Biochemist: The target here is an ABM domain-containing protein from a gammaproteobacterium, and the binder is a 91-residue minibinder. The site sets an awkward chemical problem. One target helix offers acids, Glu93, Asp96 and Glu97, beside the greasy Phe85. A neighbouring strand places Phe101 between more acids, Asp103 and Glu104, and basic Lys15 and Arg20 lie close by. A binder has to cover the aromatic patches and also answer charges of both signs. These are the two chains.
Target sequence: MPEEDNLVAHFCTYKRWQLRDRDNLEALRKLVAEEIVPRYAILPGCQKLSLELIDESDAVLTIQVWDDRTTWETVLQSEAYARWFREYQPILELWDELAIFVDEWTADALGIDPPGQSD
Starting binder sequence: SREKVREIIERIAEGLREGGVDSKEFKEAMREIRDIVLDSDDEEFKQETLNEAIDKIKVLNLSESELRTVAYKLSLIHKEDFKAVLSALRQ

Predicted complex (target, then binder):
């Protein structure tokens, strides 16, 4: 029987942010590394959180990699997440002083195998 | 306290009209309503609070940037998808 999910490798969430000031990048990077990444690391199924500077701009991209969309949705609905999120509120306030939300989207990351390579 | 929630929502709208998403009044009122919703176990109350805020805000002539910021902050209040909140604000 064919595997139902062999096309999807993992699930990603993306948020784009505008720095309030160009000089905020280092503070933002430090906040991500020291406070945000460790907190997301304890959420079940969250594989990675990263920060990317968008070329020649004052904009950054935050990326979360999750095992799959169902895991992400299930975690967000859980009581454990509600408690986690309450404790996360001071970090959101610090973030808000550094950057402005622009946009967000999600995507399923597809497995990419060369044609005819594997069976 | 529905009356308290309604008063906070009015302050959100006033803050947006007077100073946009960076105004002190908007930020303080958003924090207050977030705290009320996060402290509640009543899912119906949370949803009604979100819907009332959307209804009050959507009649303001906010810029696209302001709409995105407000939709994001509202989606953090209750378990709603950012795109769903943004869509509701645009109607």
């Amino acid at each position: 029987m064919p595997e139902e999910d062999n096309l999807v490798a993992h699930f990603c969430t993306y948020k784009r942010w505008q720095l309030r000031d160009r000089d905020n990048l280092e503070a933002l990077r430090k906040l991500v590394a020291e406070e945000i990444v460790p907190r997301y690391a304890i959420l079940p199924g969250c594989q990675k959180l990263s920060l990317e500077l968008i070329d020649e701009s004052d904009a950054v991209l935050t990326i979360q990699v999750w095992d799959d969309r169902t895991t992400w949705e299930t975690v967000l609905q859980s009581e454990a997440y509600a408690r986690w999120f309450r404790e996360y509120q001071p970090i959101l306030e610090l973030w808000d002083e550094l950057a402005i939300f622009v946009d967000e989207w999600t995507a399923d990351a597809l497995g990419i195998d060369p044609p005819g390579q594997s069976d | 306290s529905r009356e308290k929630v309604r008063e906070i929502i009015e302050r959100i709208a006033e803050g947006l009209r007077e100073g946009g998403v960076d105004s002190k009044e908007f930020k303080e009122a958003m924090r207050e309503i977030r705290d009320i919703v996060l402290d509640s176990d009543d899912e119906e109350f949370k949803q009604e609070t979100l819907n009332e805020a959307i209804d009050k805000i959507k009649v303001l002539n906010l810029s696209e940037s302001e709409l995105r910021t407000v939709a994001y902050k509202l989606s953090l209040i209750h378990k709603e998808d950012f795109k769903a909140v943004l869509s509701a604000l645009r109607q």

Structural biologist: One caution first: the structures and the outcomes are all computed, each effect being read from a predicted interface, and no experiment has confirmed any of them.

Biochemist: Then take the first design, which carries three substitutions: Tyr72His in helix 4, Lys79Arg in a loop and Phe82Tyr in helix 5. How does it fare?

Structural biologist: Together they are expected to help, so this becomes the best design so far. Binder Tyr72 packs on target Lys15, Trp17 and Phe101; His72 gives up Trp17 but hydrogen-bonds to Glu104. Lys79 makes only slight contact with the target, whereas Arg79 packs on Gln77 and hydrogen-bonds to the backbone of Ser78. Tyr82 keeps Phe82's packing on Phe101 and Glu104 and adds a hydrogen bond to Asp103. The likely reason is that more polar side chains suit this acidic strand, but the three changes can't be credited separately.

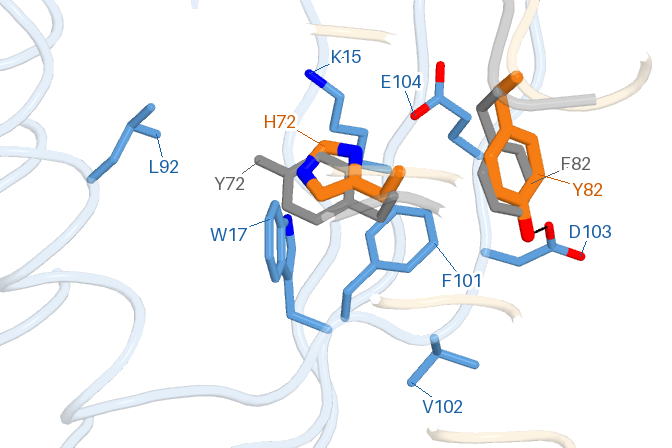
Tyr72His and Phe82Tyr in close-up, with the old side chains in gray, the new ones in orange and target residues Lys15, Trp17, Leu92, Phe101, Val102, Asp103 and Glu104 in blue. These views use one predicted model apiece and draw its polar contacts as dashes; the discussion ignores those that don't recur across predictions.

Biochemist: Next, Asp22Lys, a reversal of charge in a binder loop.

Structural biologist: This design is expected to be a much weaker binder, and Asp22 stays. Asp22 forms a salt bridge with target Arg20. Lys22 puts a second positive charge near that arginine, so repulsion probably replaces attraction.

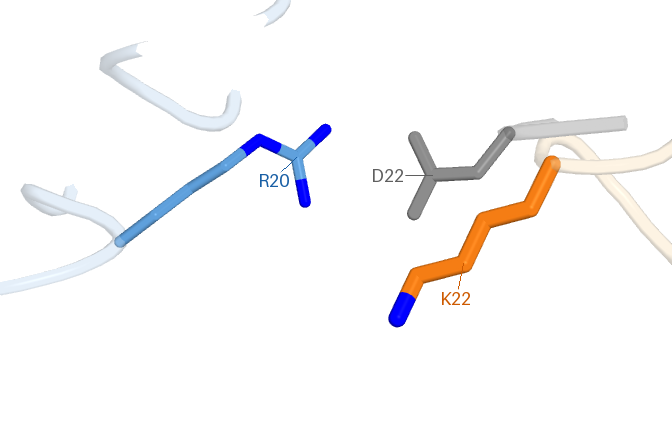
Asp22Lys in close-up, with target residue Arg20.

Biochemist: What does Leu38Phe do, exchanging one greasy side chain in helix 2 for a larger, aromatic one?

Structural biologist: Predicted affinity hardly moves, so Leu38 is kept. Leu38 packs on target Phe85, and Phe38 reaches Tyr81 and Ala82 as well. The extra contact brings no predicted gain, perhaps because leucine already covers the greasy spot well enough.

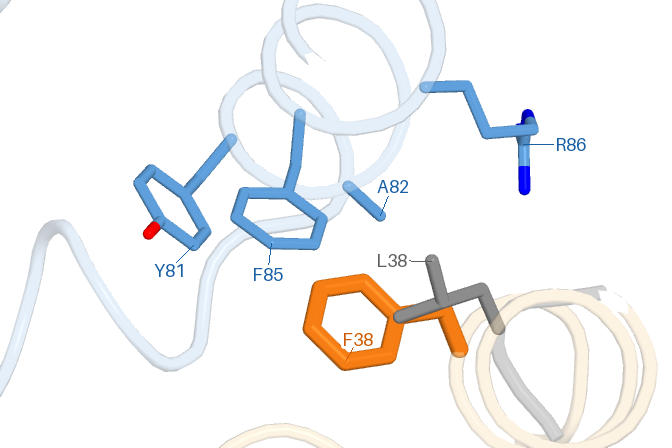
Leu38Phe in close-up, with target residues Tyr81, Ala82, Phe85 and Arg86.

Biochemist: And Ser40Thr, which adds one methyl group in the loop after helix 2?

Structural biologist: No real change is expected, and Ser40 remains. Neither side chain holds a lasting contact with the target, which fits so small an effect.

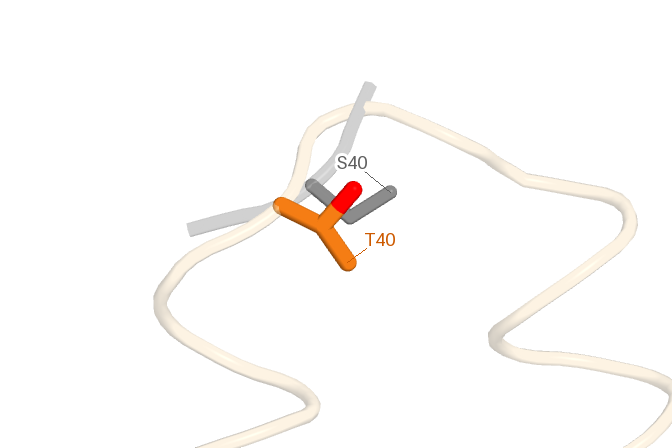
Ser40Thr in close-up, with no target residue close enough to be drawn.

Biochemist: Glu43Pro is a more drastic swap, since it puts a proline into helix 3.

Structural biologist: It is expected to help, and Pro43 is carried forward in the new best design so far. Neither Glu43 nor Pro43 settles against the target, so the contacts don't explain the gain. An effect on the binder's own fold is possible, but that is a guess.

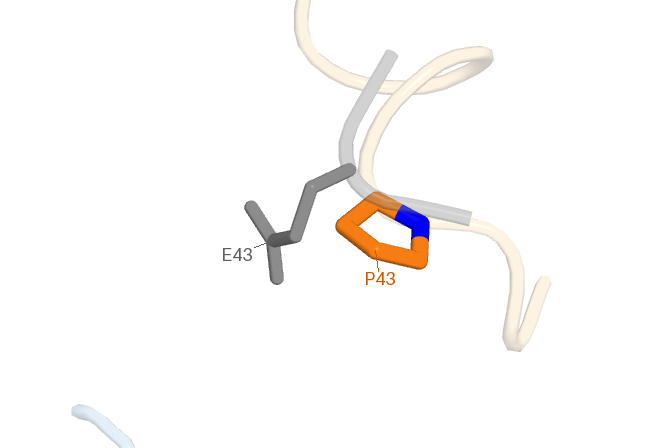
Glu43Pro in close-up, with no target residue close enough to be drawn.

Biochemist: Now a triple: Leu38Phe again, with Arg68Lys and Lys73Thr, both in helix 4.

Structural biologist: Predicted affinity is far lower, and none of the three is kept. Phe38 still packs on Phe85, but the hydrogen bond from residue 38's backbone to Arg86 is gone. Lys68 keeps the salt bridge to Asp103 that Arg68 makes, yet loses the hydrogen bond to the backbone of Val102. Thr73 has no charge with which to replace Lys73's salt bridge to Asp96. Lost polar contacts probably account for the drop, though this design can't divide the blame.

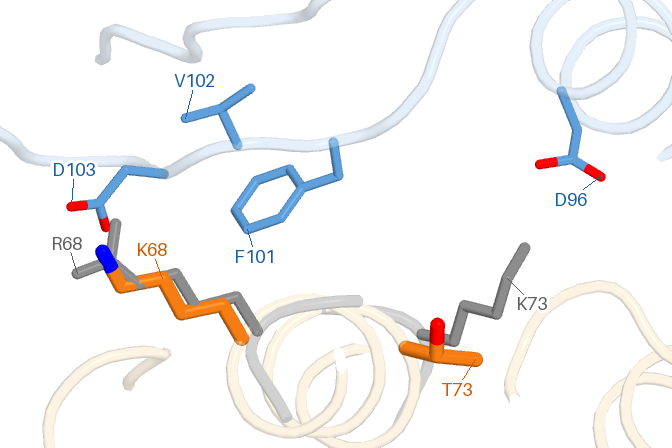
Arg68Lys and Lys73Thr in close-up, with target residues Asp96, Phe101, Val102 and Asp103.

Biochemist: Arg34Lys in helix 2 looks conservative, because the positive charge survives.

Structural biologist: Even so, it is expected to hurt badly, and Arg34 stays. Arg34 packs on and hydrogen-bonds to target Gln89, and it forms a salt bridge with Glu93. Lys34 keeps both contacts with Gln89 but loses Glu93, which is the likeliest source of the harm. Arg79 also loses its hydrogen bonds to Gln77 and Ser78.

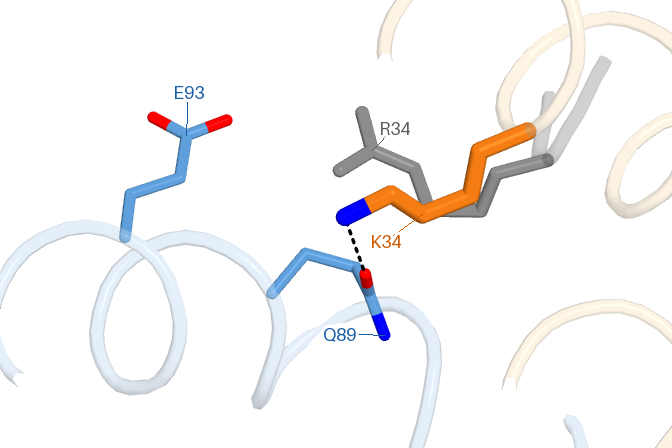
Arg34Lys in close-up, with target residues Gln89 and Glu93.

Biochemist: What if helix 4 changes more heavily, with Arg68Ala, Thr69Trp and Lys73Asn together?

Structural biologist: A much weaker binder is expected, and the best design so far is unchanged. The model finds no placement for this variant that can be trusted, so its new contacts can't be read. What is at stake is clear from the parent: Arg68 pairs with Asp103 and Lys73 with Asp96. Removing two positive charges that face acids is a plausible cause, but the bulky Trp69 may contribute too.

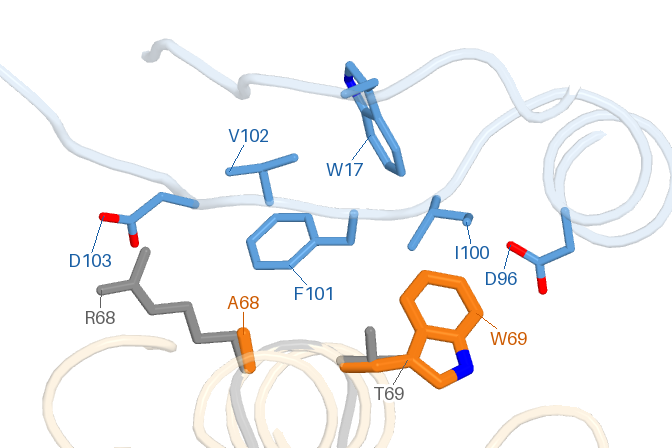
Arg68Ala and Thr69Trp in close-up, the variant laid onto the earlier design's pose, with target residues Trp17, Asp96, Ile100, Phe101, Val102 and Asp103.

Biochemist: Lys73Thr can also be tried alone. What happens then?

Structural biologist: By itself it is expected to hurt severely, so Lys73 is retained. The salt bridge to target Asp96 disappears and Thr73 finds no stable partner. Arg34 also loses its salt bridge to Glu93, while His72 regains a hydrogen bond to Glu104. The simplest inference is that Asp96 needs a positive charge opposite it.

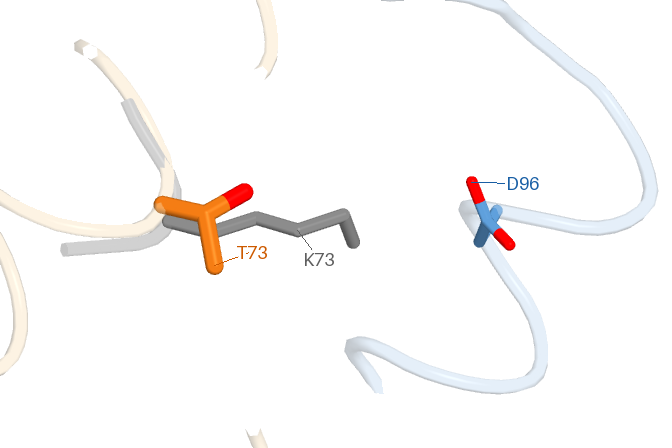
Lys73Thr in close-up, with target residue Asp96.

Biochemist: Another triple: Arg34Gln, Thr69Val and Tyr82Phe.

Structural biologist: This one is expected to be a weaker binder, and all three are dropped. Gln34 still hydrogen-bonds to Gln89 but, being uncharged, can't pair with Glu93. Phe82 keeps its packing on Phe101 and Glu104 without the hydrogen bond to Asp103. Val69 does gain packing on Phe101, where Thr69 makes only marginal contact. Added grease probably doesn't repay the lost polar contacts, but the individual shares are unknown.

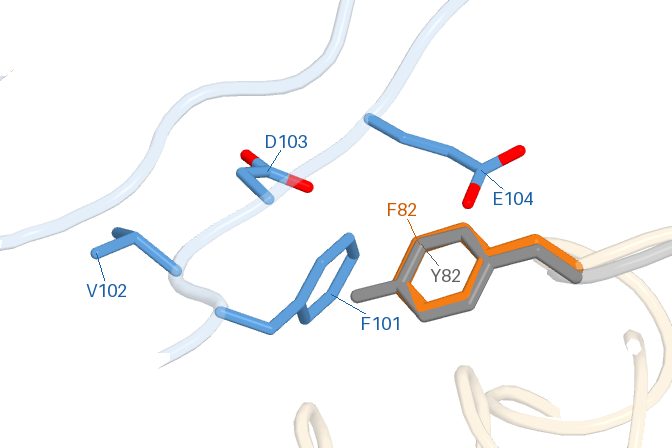
Tyr82Phe in close-up, with target residues Phe101, Val102, Asp103 and Glu104.

Biochemist: Val21Thr sits right beside Asp22. Does the added polarity matter?

Structural biologist: Predicted affinity stays about level, and Val21 is kept. Neither residue has a steady contact with the target, so there is little for the change to act on.

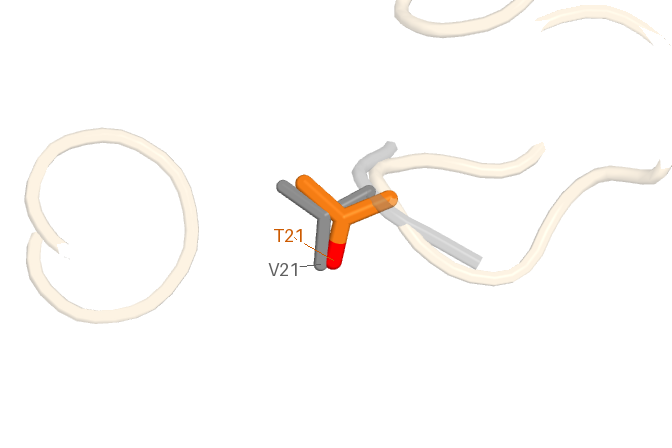
Val21Thr in close-up, with no target residue close enough to be drawn.

Biochemist: Arg68Lys came up earlier in company. How does it do alone?

Structural biologist: It is expected to hurt, though less drastically than that triple, and Arg68 stays. Lys68 still packs on Phe101 and pairs with Asp103. What goes missing is the side chain's hydrogen bond to the backbone of Val102, so charge alone is probably not enough here.

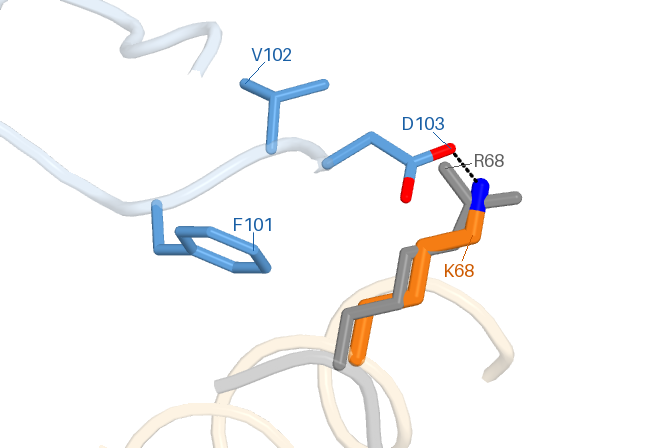
Arg68Lys in close-up, with target residues Phe101, Val102 and Asp103.

Biochemist: Ile77Leu, also in helix 4, only rearranges a greasy side chain.

Structural biologist: Predicted affinity is lower all the same, and Ile77 remains. Neither version has a lasting contact with the target. Arg79, two residues along, loses its hydrogen bonds to Gln77 and Ser78, while Lys27 gains a salt bridge with Glu97. The altered shape may disturb the nearby loop, but the contacts don't settle it.

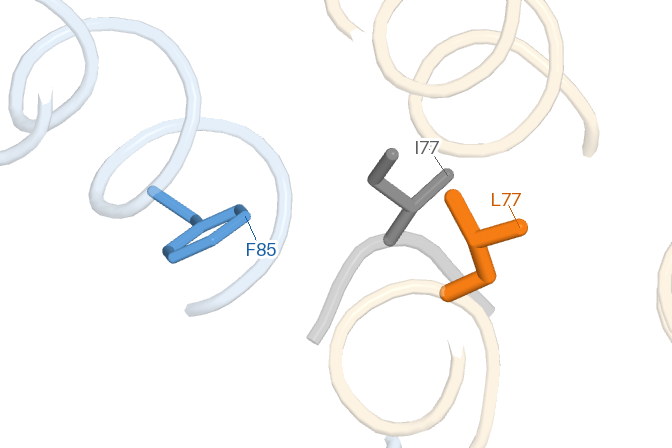
Ile77Leu in close-up, with target residue Phe85.

Biochemist: Glu66Asp shortens an acidic side chain in helix 4 and keeps its charge.

Structural biologist: It is expected to help, so Asp66 is carried forward and this is the best design so far. Position 66 itself has no steady contact with the target before or after. His72 gains a hydrogen bond to target Lys15, but nothing in the contacts shows how residue 66 would bring that about.

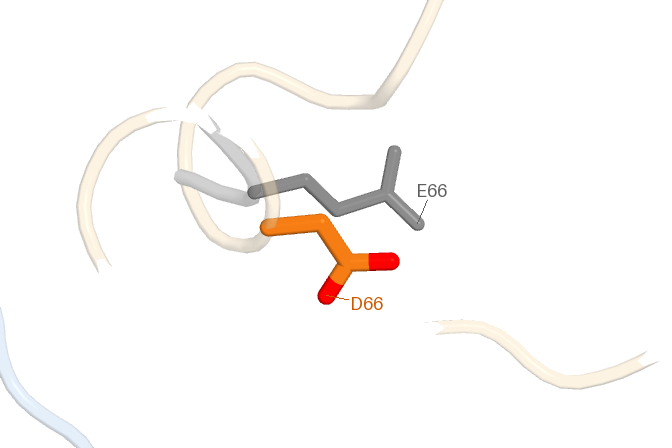
Glu66Asp in close-up, with no target residue close enough to be drawn.

Biochemist: Would Leu76Phe, an aromatic ring in helix 4, suit target Phe85?

Structural biologist: It is expected to be a much weaker binder, and the binder keeps Leu76. Both side chains pack on Phe85, so the ring adds no new partner. Meanwhile Arg34 loses Glu93, residue 38's backbone loses Arg86, and His72 loses its hydrogen bond to Lys15. The larger side chain probably pushes its neighbours out of place.

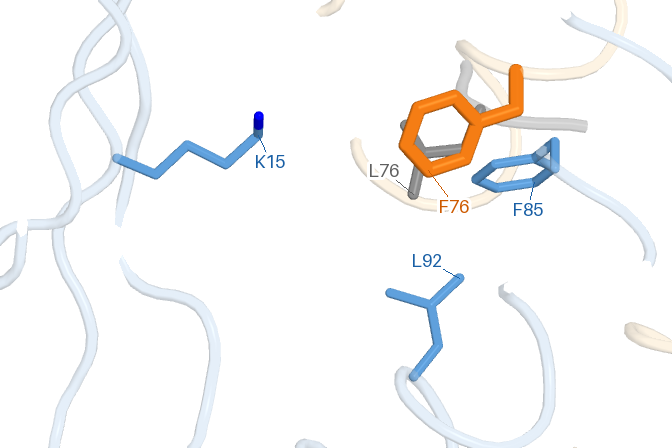
Leu76Phe in close-up, with target residues Lys15, Phe85 and Leu92.

Biochemist: And Arg34Tyr, trading charge for an aromatic ring?

Structural biologist: Predicted affinity is lower, and Arg34 is kept. Tyr34 packs on Phe85 and Gln89, but it loses the hydrogen bond to Gln89 and the salt bridge to Glu93. A neutral ring probably can't make up for the missing charge beside that acid.

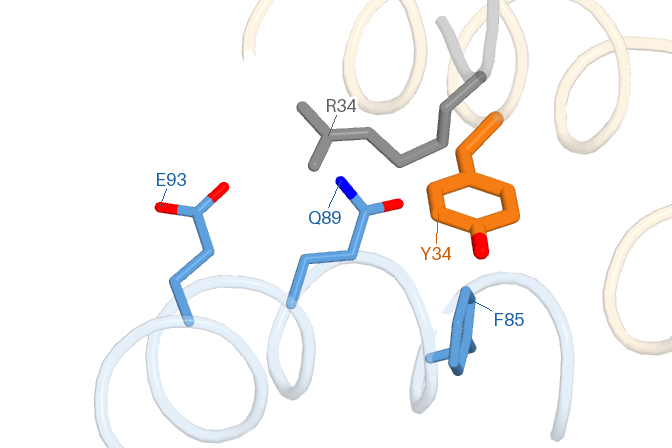
Arg34Tyr in close-up, with target residues Phe85, Gln89 and Glu93.

Biochemist: Which design stands at the end?

Structural biologist: The one with Tyr72His, Lys79Arg, Phe82Tyr, Glu43Pro and Glu66Asp. It is predicted to bind far more strongly than the starting design, through a confidently modelled interface.
Final binder sequence: SREKVREIIERIAEGLREGGVDSKEFKEAMREIRDIVLDSDDPEFKQETLNEAIDKIKVLNLSESDLRTVAHKLSLIHREDYKAVLSALRQ

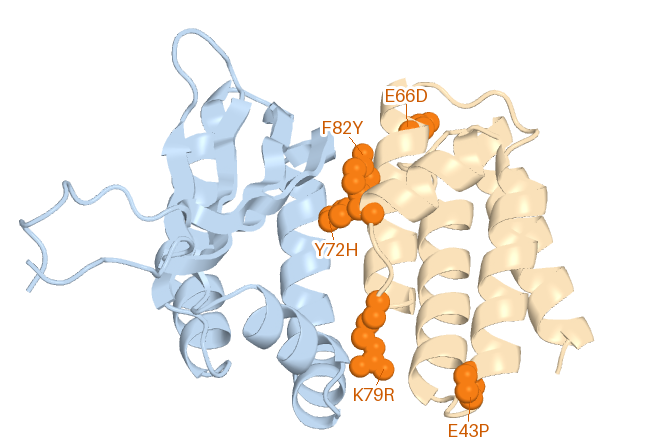
The whole final complex, with the target in pale blue, the binder in pale orange and the side chains that differ from the start as orange spheres.

Biochemist: So what does this target want from a binder?

Structural biologist: The predictions favor positive charge against its acids, in the right form at each place. Position 34 wants arginine, to hold Gln89 and Glu93 together; lysine and tyrosine each lose Glu93 and are predicted to be worse. Position 68 also favors arginine, which reaches both Asp103 and the Val102 backbone. Position 73 needs a positive charge for Asp96, and lysine serves. At position 22 the sign flips: an acid suits target Arg20, and lysine should be avoided.

Against Phe85, the predictions favor compact grease. Leucine is the better choice at 76, while at 38 phenylalanine does no better than leucine. On the strand side, His72, Arg79 and Tyr82 are favored as a set, with their separate merits unresolved. Away from the contacts, Pro43 and Asp66 are predicted to help and Ile77 is best left alone, for reasons the interface doesn't reveal. Above all, avoid giving up a charge pair for extra greasy contact.